The target is an *Acidithiobacillus caldus* oxidoreductase of the short-chain dehydrogenase/reductase family: MNTDFWRGKRCWLVGASSGIGAACARALADAGARVAISARDQAALDALLAELPQGTAEASSAHLAVAVDVRSDTAVASAWERVHGVWGGVDLLLYLAGNYLPARSWDLDVGRAQDILDINYLGALRAVSCVLPGFLAAGAGHIALTSSVAGLRGLPKSLYYGPSKAALTHLAEILRLDLESRGVRIQVIHPGFVATPLTAQNDFAMPHLLQPEEAAQLLLRGLERKAFEVHFPKAFTRRFHWLRCLPYSWYFPLIRRATGL

The starting binder is a nanobody, numbered sequentially rather than by an antibody scheme: QVQLVESGGGLVQAGGTLKLSCAASGSISRFNILAWYRQAPGKQRELVASITSRGRATYADSVKGRFTISKDNAENTLYLRMNSLKPEDTAVYYCKATEIDDEDVTFYWGQGTQVTVSS

Predicted complex (target, then binder):
């Protein structure tokens, strides 16, 4: 990681209590950035905060742990007010919050779909709505949205997750079109498989599985570059770029064969 | 191409201590993450501990407080000190190095060293 790029950056990480998010917080703090870590569980955030290297004695340079439920407009606004009140703003919003619930269409539950969309998509939009006025006024800022390869085209068992991540990718494209000329950097992140407590229960092969620390290094190196899309590991994720180009008449038979449907 | 060679495995009584070493054929300072994995008979390979280039260590819950990962850049060697060993720690232990170059990732694996903990 490029410490000159990160030194002194004020980073708001939403979804930072575990997995990739916690690994990003540690890596950013080790690189000399200031991090505001947000998730639902304040105790998990406080434990993570205690692991981070401390900067100067000034309160404006300290790391922050700010609990938030991203499903609540007022909770997100309040969390932002706390971060803004201490730091005066941020340089990066990194949205990592997400939920994953595999489901088949015959088990459809619209309430579960709504909850996942509210976290994975609307939560991101709420956080963006908080930081965007300051970024526009400054003519500078950086927004990174964590989507998934599962959002690039429809896959089995992705009934709720896939559409929510596809919405994030689409949002990132629109934000890029609107904001690039205003000095605000927009990136979308398409990770492959990462070892987390949820994926640890899977009994199928996860090709090119990354540990959270490996994924965090790849993610943050991607944020140092100007490319719109950050995707990793490329040996795995490149195949999804090919899948995006297939006509439907080729796509569905291929996916049925590959997934055993 | 970097080669990783594990050593220090063997038979030990429950409650005992072992120190594993992983010697690299080149500079380990080029690796972003170094790790120890283990694979017990009939089980999947699992992460035991990892250490970043800056020295931040992370441990699996099953080994926290008992195992310590460390590295020596001058000797190009990764270590795993294992205290308070239990029979369930019996496995082949593997060294892994992760190199991230220009957004690509390369994994290097050792051949493994057997650790057997008798009751």
């Amino acid at each position: 990681m490029n410490t000159d790029f990160w030194r002194g950056k004020r980073c708001w990480l939403v979804g930072a209590s575990s997995g990739i998010g916690a690994a990003c917080a540690r890596a950013l703090a080790d690189a000399g950035a200031r991090v505001a870590i947000s998730a639902r569980d304040q105790a998990a955030l406080d434990a993570l905060l205690a692991e981070l290297p401390q900067g100067t004695a000034e309160a404006s340079s300290a790391h922050l742990a700010v609990a938030v439920d991203v499903r609540s407009d007022t909770a997100v606004a309040s969390a932002w007010e706390r971060v803004h009140g201490v730091w005066g703003g941020v340089d990066l919003l990194l949205y990592l919050a997400g939920n994953y619930l595999p489901a088949r269409s015959w088990d459809l539950d619209v309430g579960r779909a709504q909850d996942i969309l509210d976290i994975n998509y609307l939560g991101a939009l709420r956080a963006v709505s908080c930081v965007l006025p300051g970024f526009l006024a400054a003519g500078a800022g950086h927004i990174a949205l964590t989507s998934s390869v599962a959002g690039l085209r429809g896959l089995p068992k992705s009934l709720y997750y896939g559409p929510s991540k596809a919405a994030l990718t689409h949002l990132a494209e629109i934000l890029r079109l609107d904001l690039e000329s205003r000095g605000v950097r927009i990136q979308v992140i398409h990770p492959g498989f990462v070892a987390t407590p949820l994926t640890a229960q899977n009994d199928f092969a996860m090709p090119h599985l990354l540990q959270p620390e490996e994924a965090a290094q790849l993610l943050l190196r991607g944020l140092e570059r100007k490319a719109f899309e950050v995707h990793f590991p490329k040996a795995f994720t490149r195949r999804f770029h090919w899948l995006r180009c297939l006509p439907y008449s080729w796509y569905f038979p291929l996916i049925r064969r590959a997934t055993g449907l | 191409q970097v080669q990783l060679v594990e050593s220090g495995g063997g038979l030990v009584q429950a409650g005992g201590t072992l120190k594993l070493s992983c010697a690299a054929s080149g500079s380990i300072s080029r690796f972003n993450i170094l790790a120890w994995y283990r694979q017990a008979p009939g089980k999947q390979r699992e992460l035991v501990a990892s250490i970043t280039s800056r020295g931040r260590a992370t441990y699996a819950d099953s080994v926290k407080g008992r195992f310590t990962i460390s590295k020596d850049n001058a000797e190009n060697t990764l270590y795993l000190r294992m205290n308070s060993l239990k029979p369930e720690d019996t496995a082949v232990y593997y060294c892994k190095a992760t190199e991230i170059d220009d957004e690509d990732v390369t994994f290097y694996w050792g051949q493994g060293t057997q650790v057997t903990v008798s009751s």

The site centres on a helical stretch of the target carrying E213, E214, Q217, L218 and R221, flanked by Q211, R225 and K234. The binder's CDR3 lies along it, with help from CDR1 and the framework, while CDR2 reaches a second patch around target R26, D30 and E51. All structures and outcomes here come from prediction, not measurement. Each trial modifies the reference, the best design so far.

In trial 1, N32Y+R56V+D102E is far less likely to bind, by the model. Binder Y32 gains a hydrogen bond to target Q217, but E102 loses the salt bridge to target R225. In CDR2, valine cannot replace the arginine's salt bridge to target D30, hydrogen bond to the E51 backbone or contact with R26. These polar losses probably outweigh the gain.

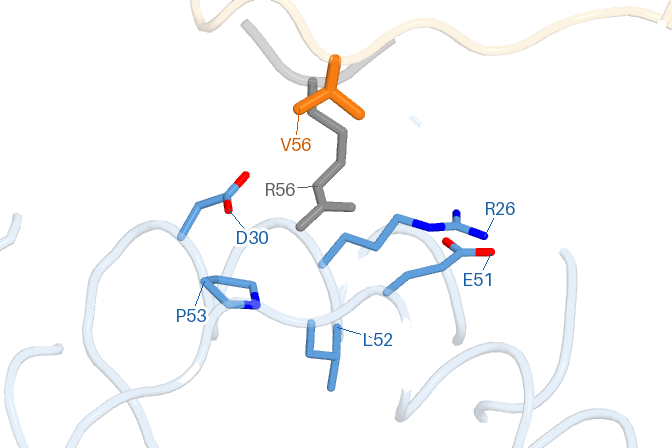
R56V near target R26, D30 and E51, with the old side chain gray, the new one orange and target residues blue. Throughout, dashed lines are the polar contacts of just the one model drawn; the text goes by what most predictions agree on, which may be fewer bonds.

Trial 2, I33V+T98G+I100P, underperforms severely in silico and yields no reliable binding geometry. In the reference, binder I33 and T98 touch target E214, and I100 covers Q217, L218 and R221. Trimming all three plausibly undermines the centre of the interface.

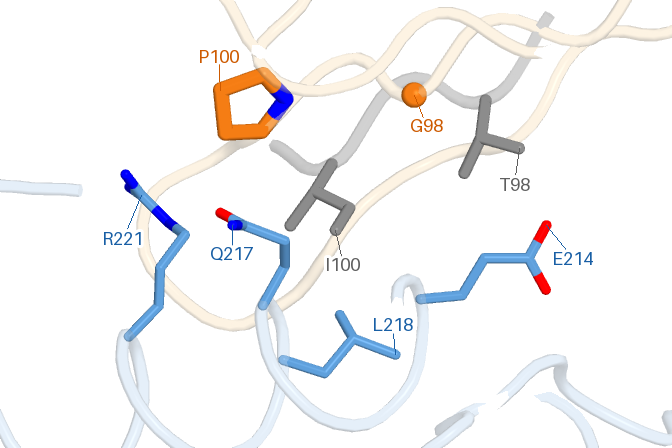
I100P and T98G near target E214, Q217, L218 and R221.

With R54S+R56G, trial 3 is predicted to bind more weakly. Binder S54 forms a hydrogen bond to target D30, which the arginine only rested against, but apparently cannot compensate for G56 losing all steady contact.

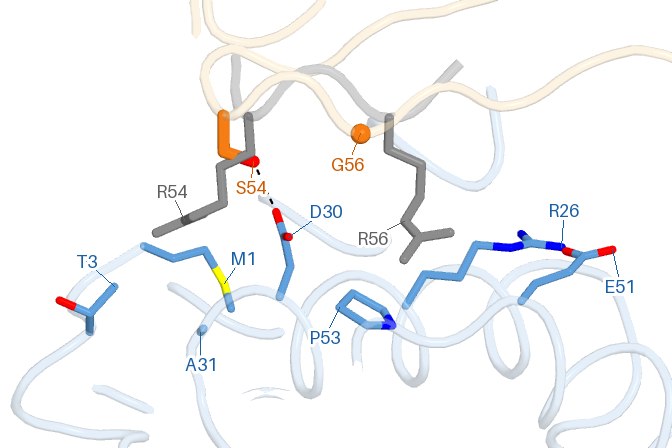
R56G and R54S near target R26, D30 and E51.

R54K+T58S leaves the prediction essentially unchanged in trial 4, and the starting design remains the reference. Binder K54 keeps the positive charge beside target D30 and adds a hydrogen bond to its backbone. Position 58 only grazes target E213 with either side chain.

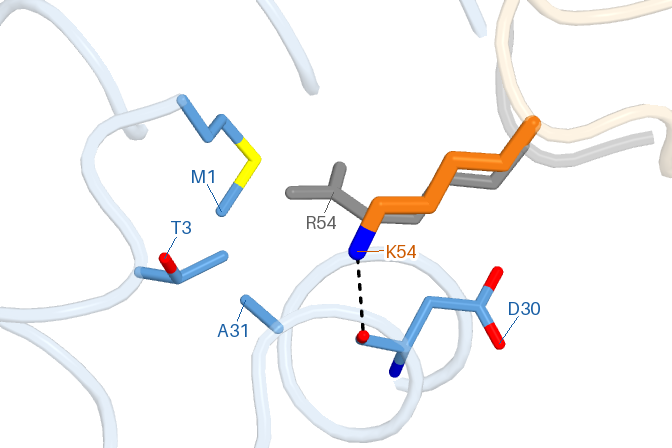
R54K near target M1, T3, D30 and A31.

In trial 5, S50P+T98V+F107V, the modelled interface deteriorates sharply. Binder P50 settles against target E213, but E214 loses two CDR3 interactions: V98 lacks the hydroxyl that hydrogen-bonded to it, and V107 falls short of where the aromatic ring reached.

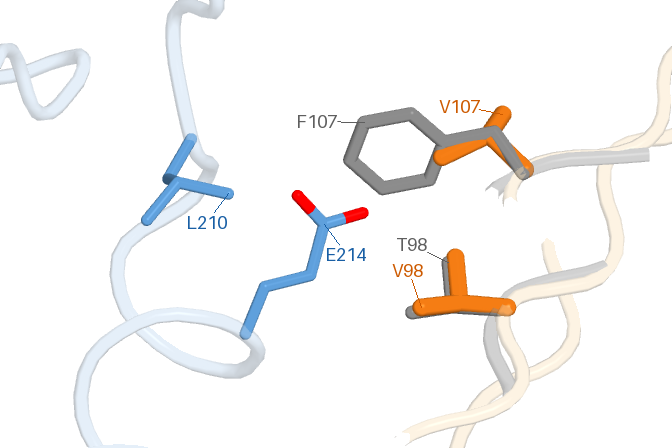
T98V and F107V near target L210 and E214.

Trial 6, T98S+I100M, comes out ahead in the prediction and becomes the reference. Binder S98 preserves the hydrogen bond to target E214 with less bulk. M100 lies across target E214, Q217 and L218, whereas isoleucine covered Q217, L218 and R221, and binder T58 now meets target E213. Two unbranched side chains may fit this helix more easily.

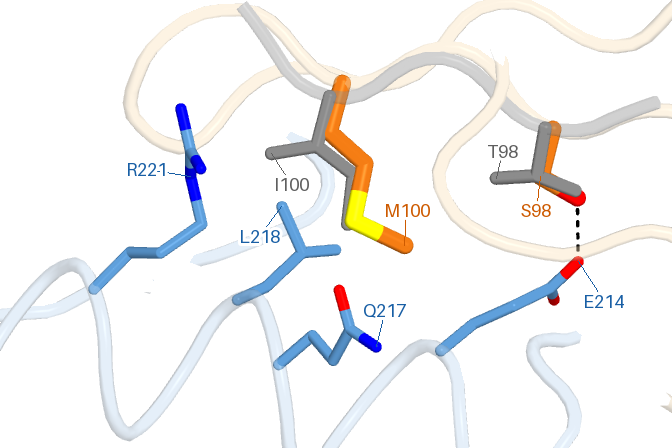
I100M and T98S near target E214, Q217, L218 and R221.

S50Y+R56K+F107L falls far behind in the prediction in trial 7, with no credible docking. Tyrosine may crowd the small serine's place near target Q211 and E213, lysine offers fewer hydrogen-bond donors than binder R56, and leucine replaces the ring against target L210 and E214. Any of these could be responsible.

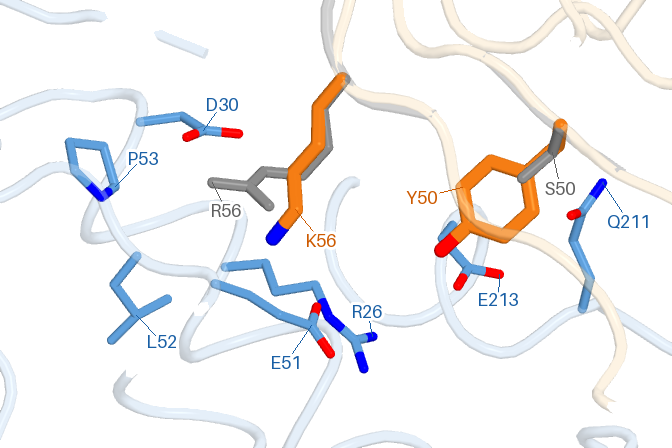
R56K and S50Y, laid onto the earlier design's pose, near target R26, D30, Q211 and E213.

Trial 8, E103D+V105T, is predicted to bind much more weakly. Binder position 103 shifts its salt bridge from target K234 to R225 and leaves G222 and V230. T105 still touches target L218, but brings a hydroxyl to a hydrophobic partner. The contacts alone do not explain so large a drop.

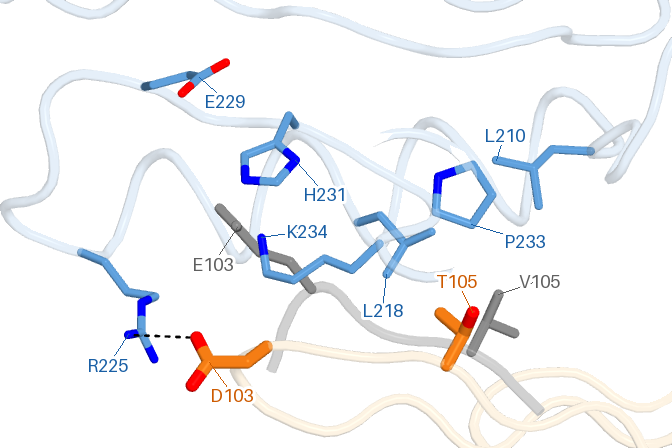
E103D and V105T near target L218, R225 and K234.

In trial 9, S50G+D102E underperforms in silico. Binder G50 gives up faint contacts with target Q211 and E213, while position 102 trades a backbone hydrogen bond to target R221 for a salt bridge to R225. An added charge pair is evidently no guarantee of improvement.

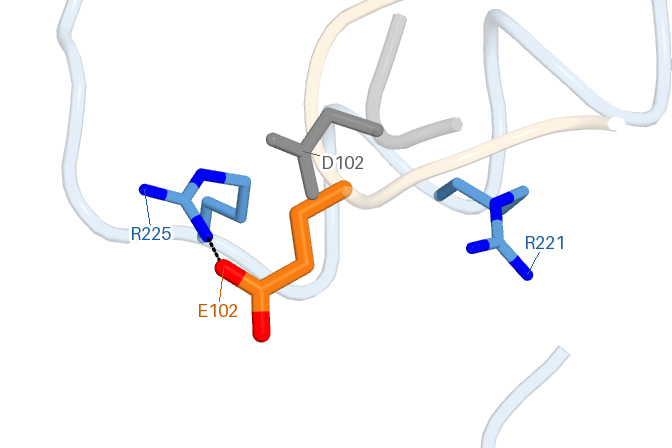
D102E near target R221 and R225.

Trial 10, I33N+R54H+R56H, is much less likely to bind, by the model, and its placement is uncertain. Asparagine removes the binder's nonpolar surface against target E213, E214 and Q217. Histidine, shorter and mostly neutral, is probably a poor substitute for arginine opposite target D30.

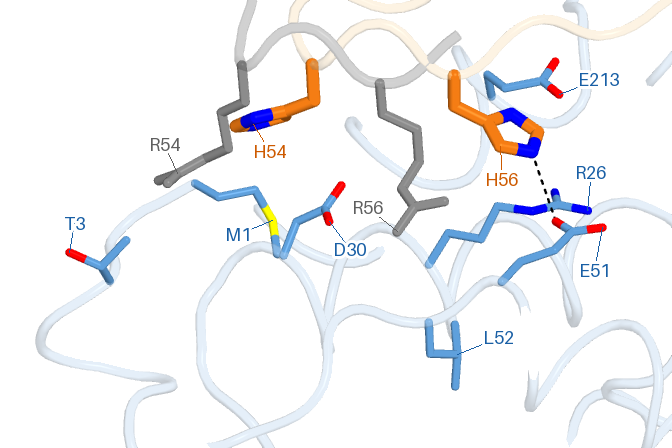
R56H and R54H near target R26, D30 and E51.

With D102G+E103D+D104E in trial 11, the modelled interface improves, and this design becomes the reference. Binder G102 keeps the backbone hydrogen bond to target R221, and E104 stays against K234. Binder D103 now forms salt bridges to both target R225 and K234, perhaps because glycine frees the loop. Since E103D also appears in trial 8, its value may depend on its neighbours, or V105T may have caused that loss.

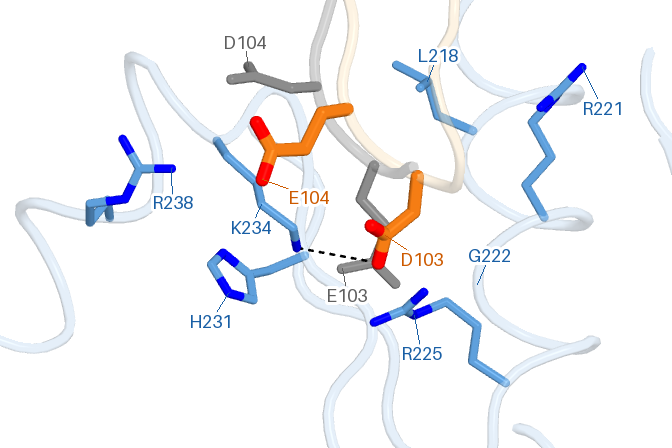
E103D and D104E near target R221, R225, K234 and R238.

Trial 12, S98T+M100I, comes out behind in the prediction. The restored branched residues keep most local contacts, and binder E104 gains a salt bridge to target R238. However, position 100 leaves target E214, and hydrogen bonds disappear between binder S50 and target Q211 and between binder G102 and target R221. This reversal supports the serine and methionine pair without separating their contributions.

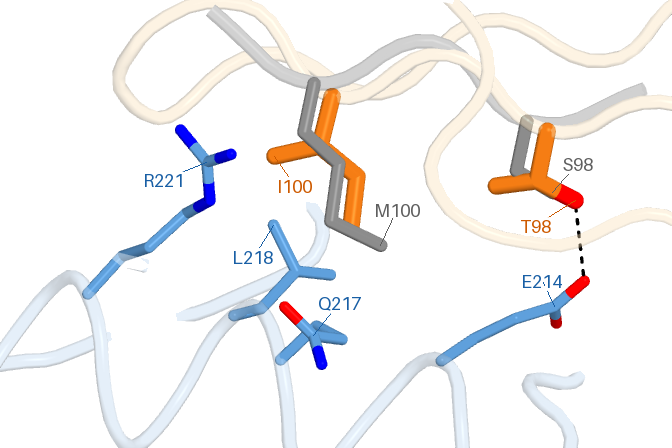
M100I and S98T near target E214, Q217, L218 and R221.

A much weaker interaction is predicted for G102D+D103Y in trial 13. Binder Y103 touches target R225 and K234 but cannot pair with their charges. D102 recovers the R225 salt bridge while losing the backbone bond to target R221, and binder M100 also leaves R221. The acid seems better placed at 103.

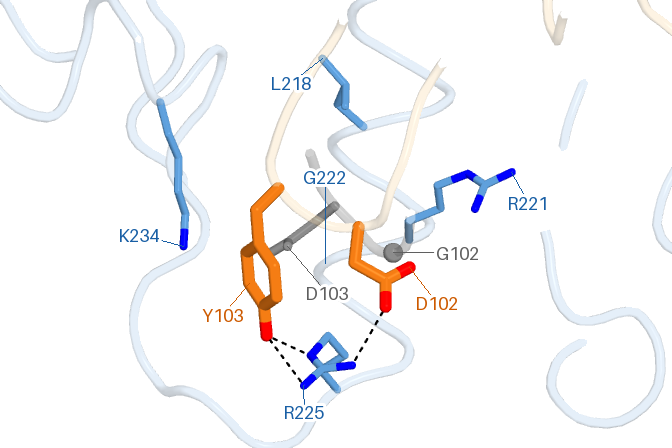
D103Y and G102D near target R221, R225 and K234.

In trial 14, N32E+S50L+E104D outperforms the reference in silico and replaces it. In CDR1, E32 turns marginal contacts into a salt bridge with target R221 and close contact with Q217. Binder L50 exchanges a hydrogen bond to target Q211 for packing against Q211 and E213. D104 still touches target K234, although binder G102 loses its bond to R221. The new contacts at 32 and 50 are the likeliest sources of the gain.

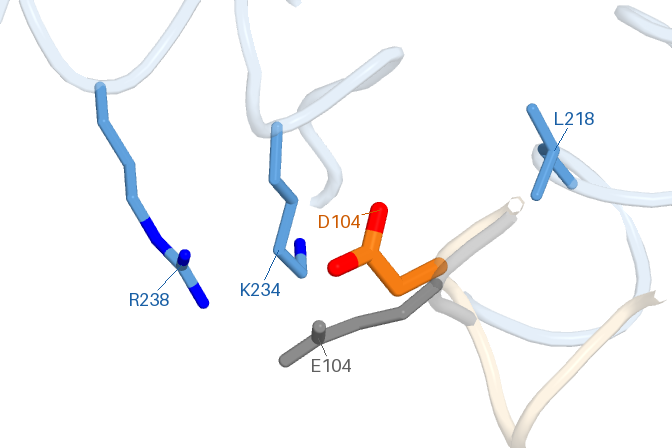
E104D near target L218, K234 and R238.

Trial 15, I33Q+L50H+D103F, underperforms heavily in silico, with no dependable model of the complex. Two aliphatic binder residues around target E213 become polar, and phenylalanine removes the charge that paired with target R225 and K234. Both kinds of change plausibly contribute.

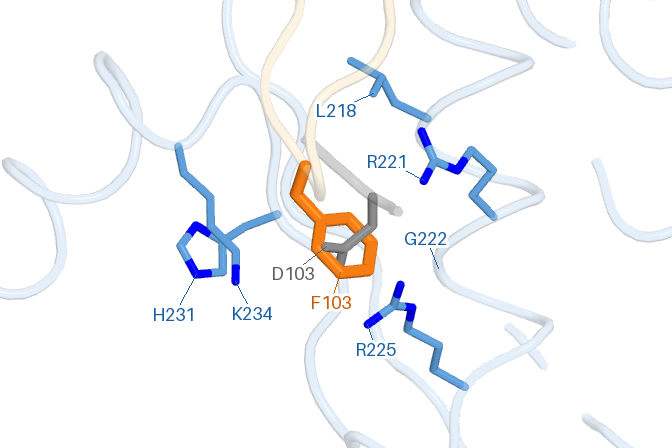
D103F near target R221, R225 and K234.

For E32T+I33N+R56N in trial 16, the modelled interface deteriorates greatly. Binder T32 keeps contact with target Q217 but loses the R221 salt bridge. N33 only brushes target E213 and E214, and N56 retains just a slight contact with D30, so three anchors recede together.

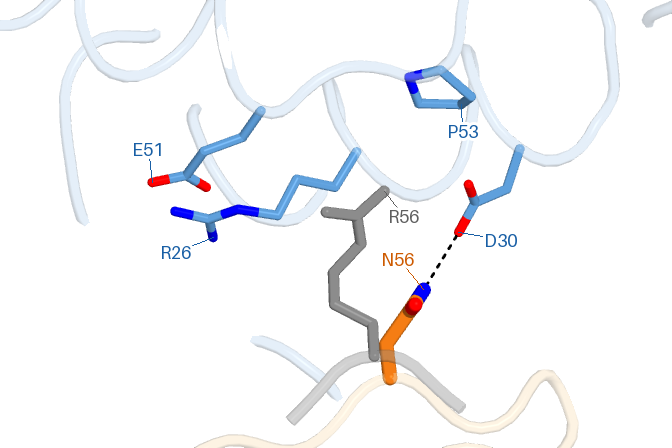
R56N near target R26, D30 and E51.

The best design, from trial 14, carries N32E+S50L+T98S+I100M+D102G+E103D. It has a confidently modelled interface and is predicted to bind far more tightly than the start: QVQLVESGGGLVQAGGTLKLSCAASGSISRFEILAWYRQAPGKQRELVALITSRGRATYADSVKGRFTISKDNAENTLYLRMNSLKPEDTAVYYCKASEMDGDDVTFYWGQGTQVTVSS

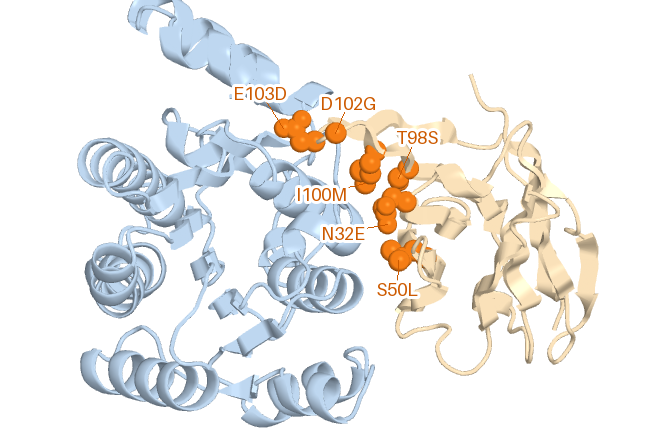
The final complex, with the target pale blue, the binder pale orange and side chains that differ from the start as orange spheres.

Against this target, the predictions favor nonpolar cover along the central helix, bordered by complementary charges. Binder I33, L50, M100, V105 and F107 supply the cover, from target L210 to R221. Target E214 takes a salt bridge from binder K96 and a hydrogen bond from a hydroxyl at 98, preferably serine paired with M100, while framework Y37 and L47 meet target Q211. Acids at binder 32 and 103 suit target R221, R225 and K234, with glycine at 102 alongside. At the second patch, binder R56 anchors target D30 and E51, and position 54 accepts arginine or lysine.

The predictions disfavor designs that replace binder R56, make 33 smaller or polar, remove the hydroxyl at 98 or the ring at 107, or put an aromatic residue at 103. Because every trial combines substitutions, these preferences are inferences from recurring patterns rather than isolated effects.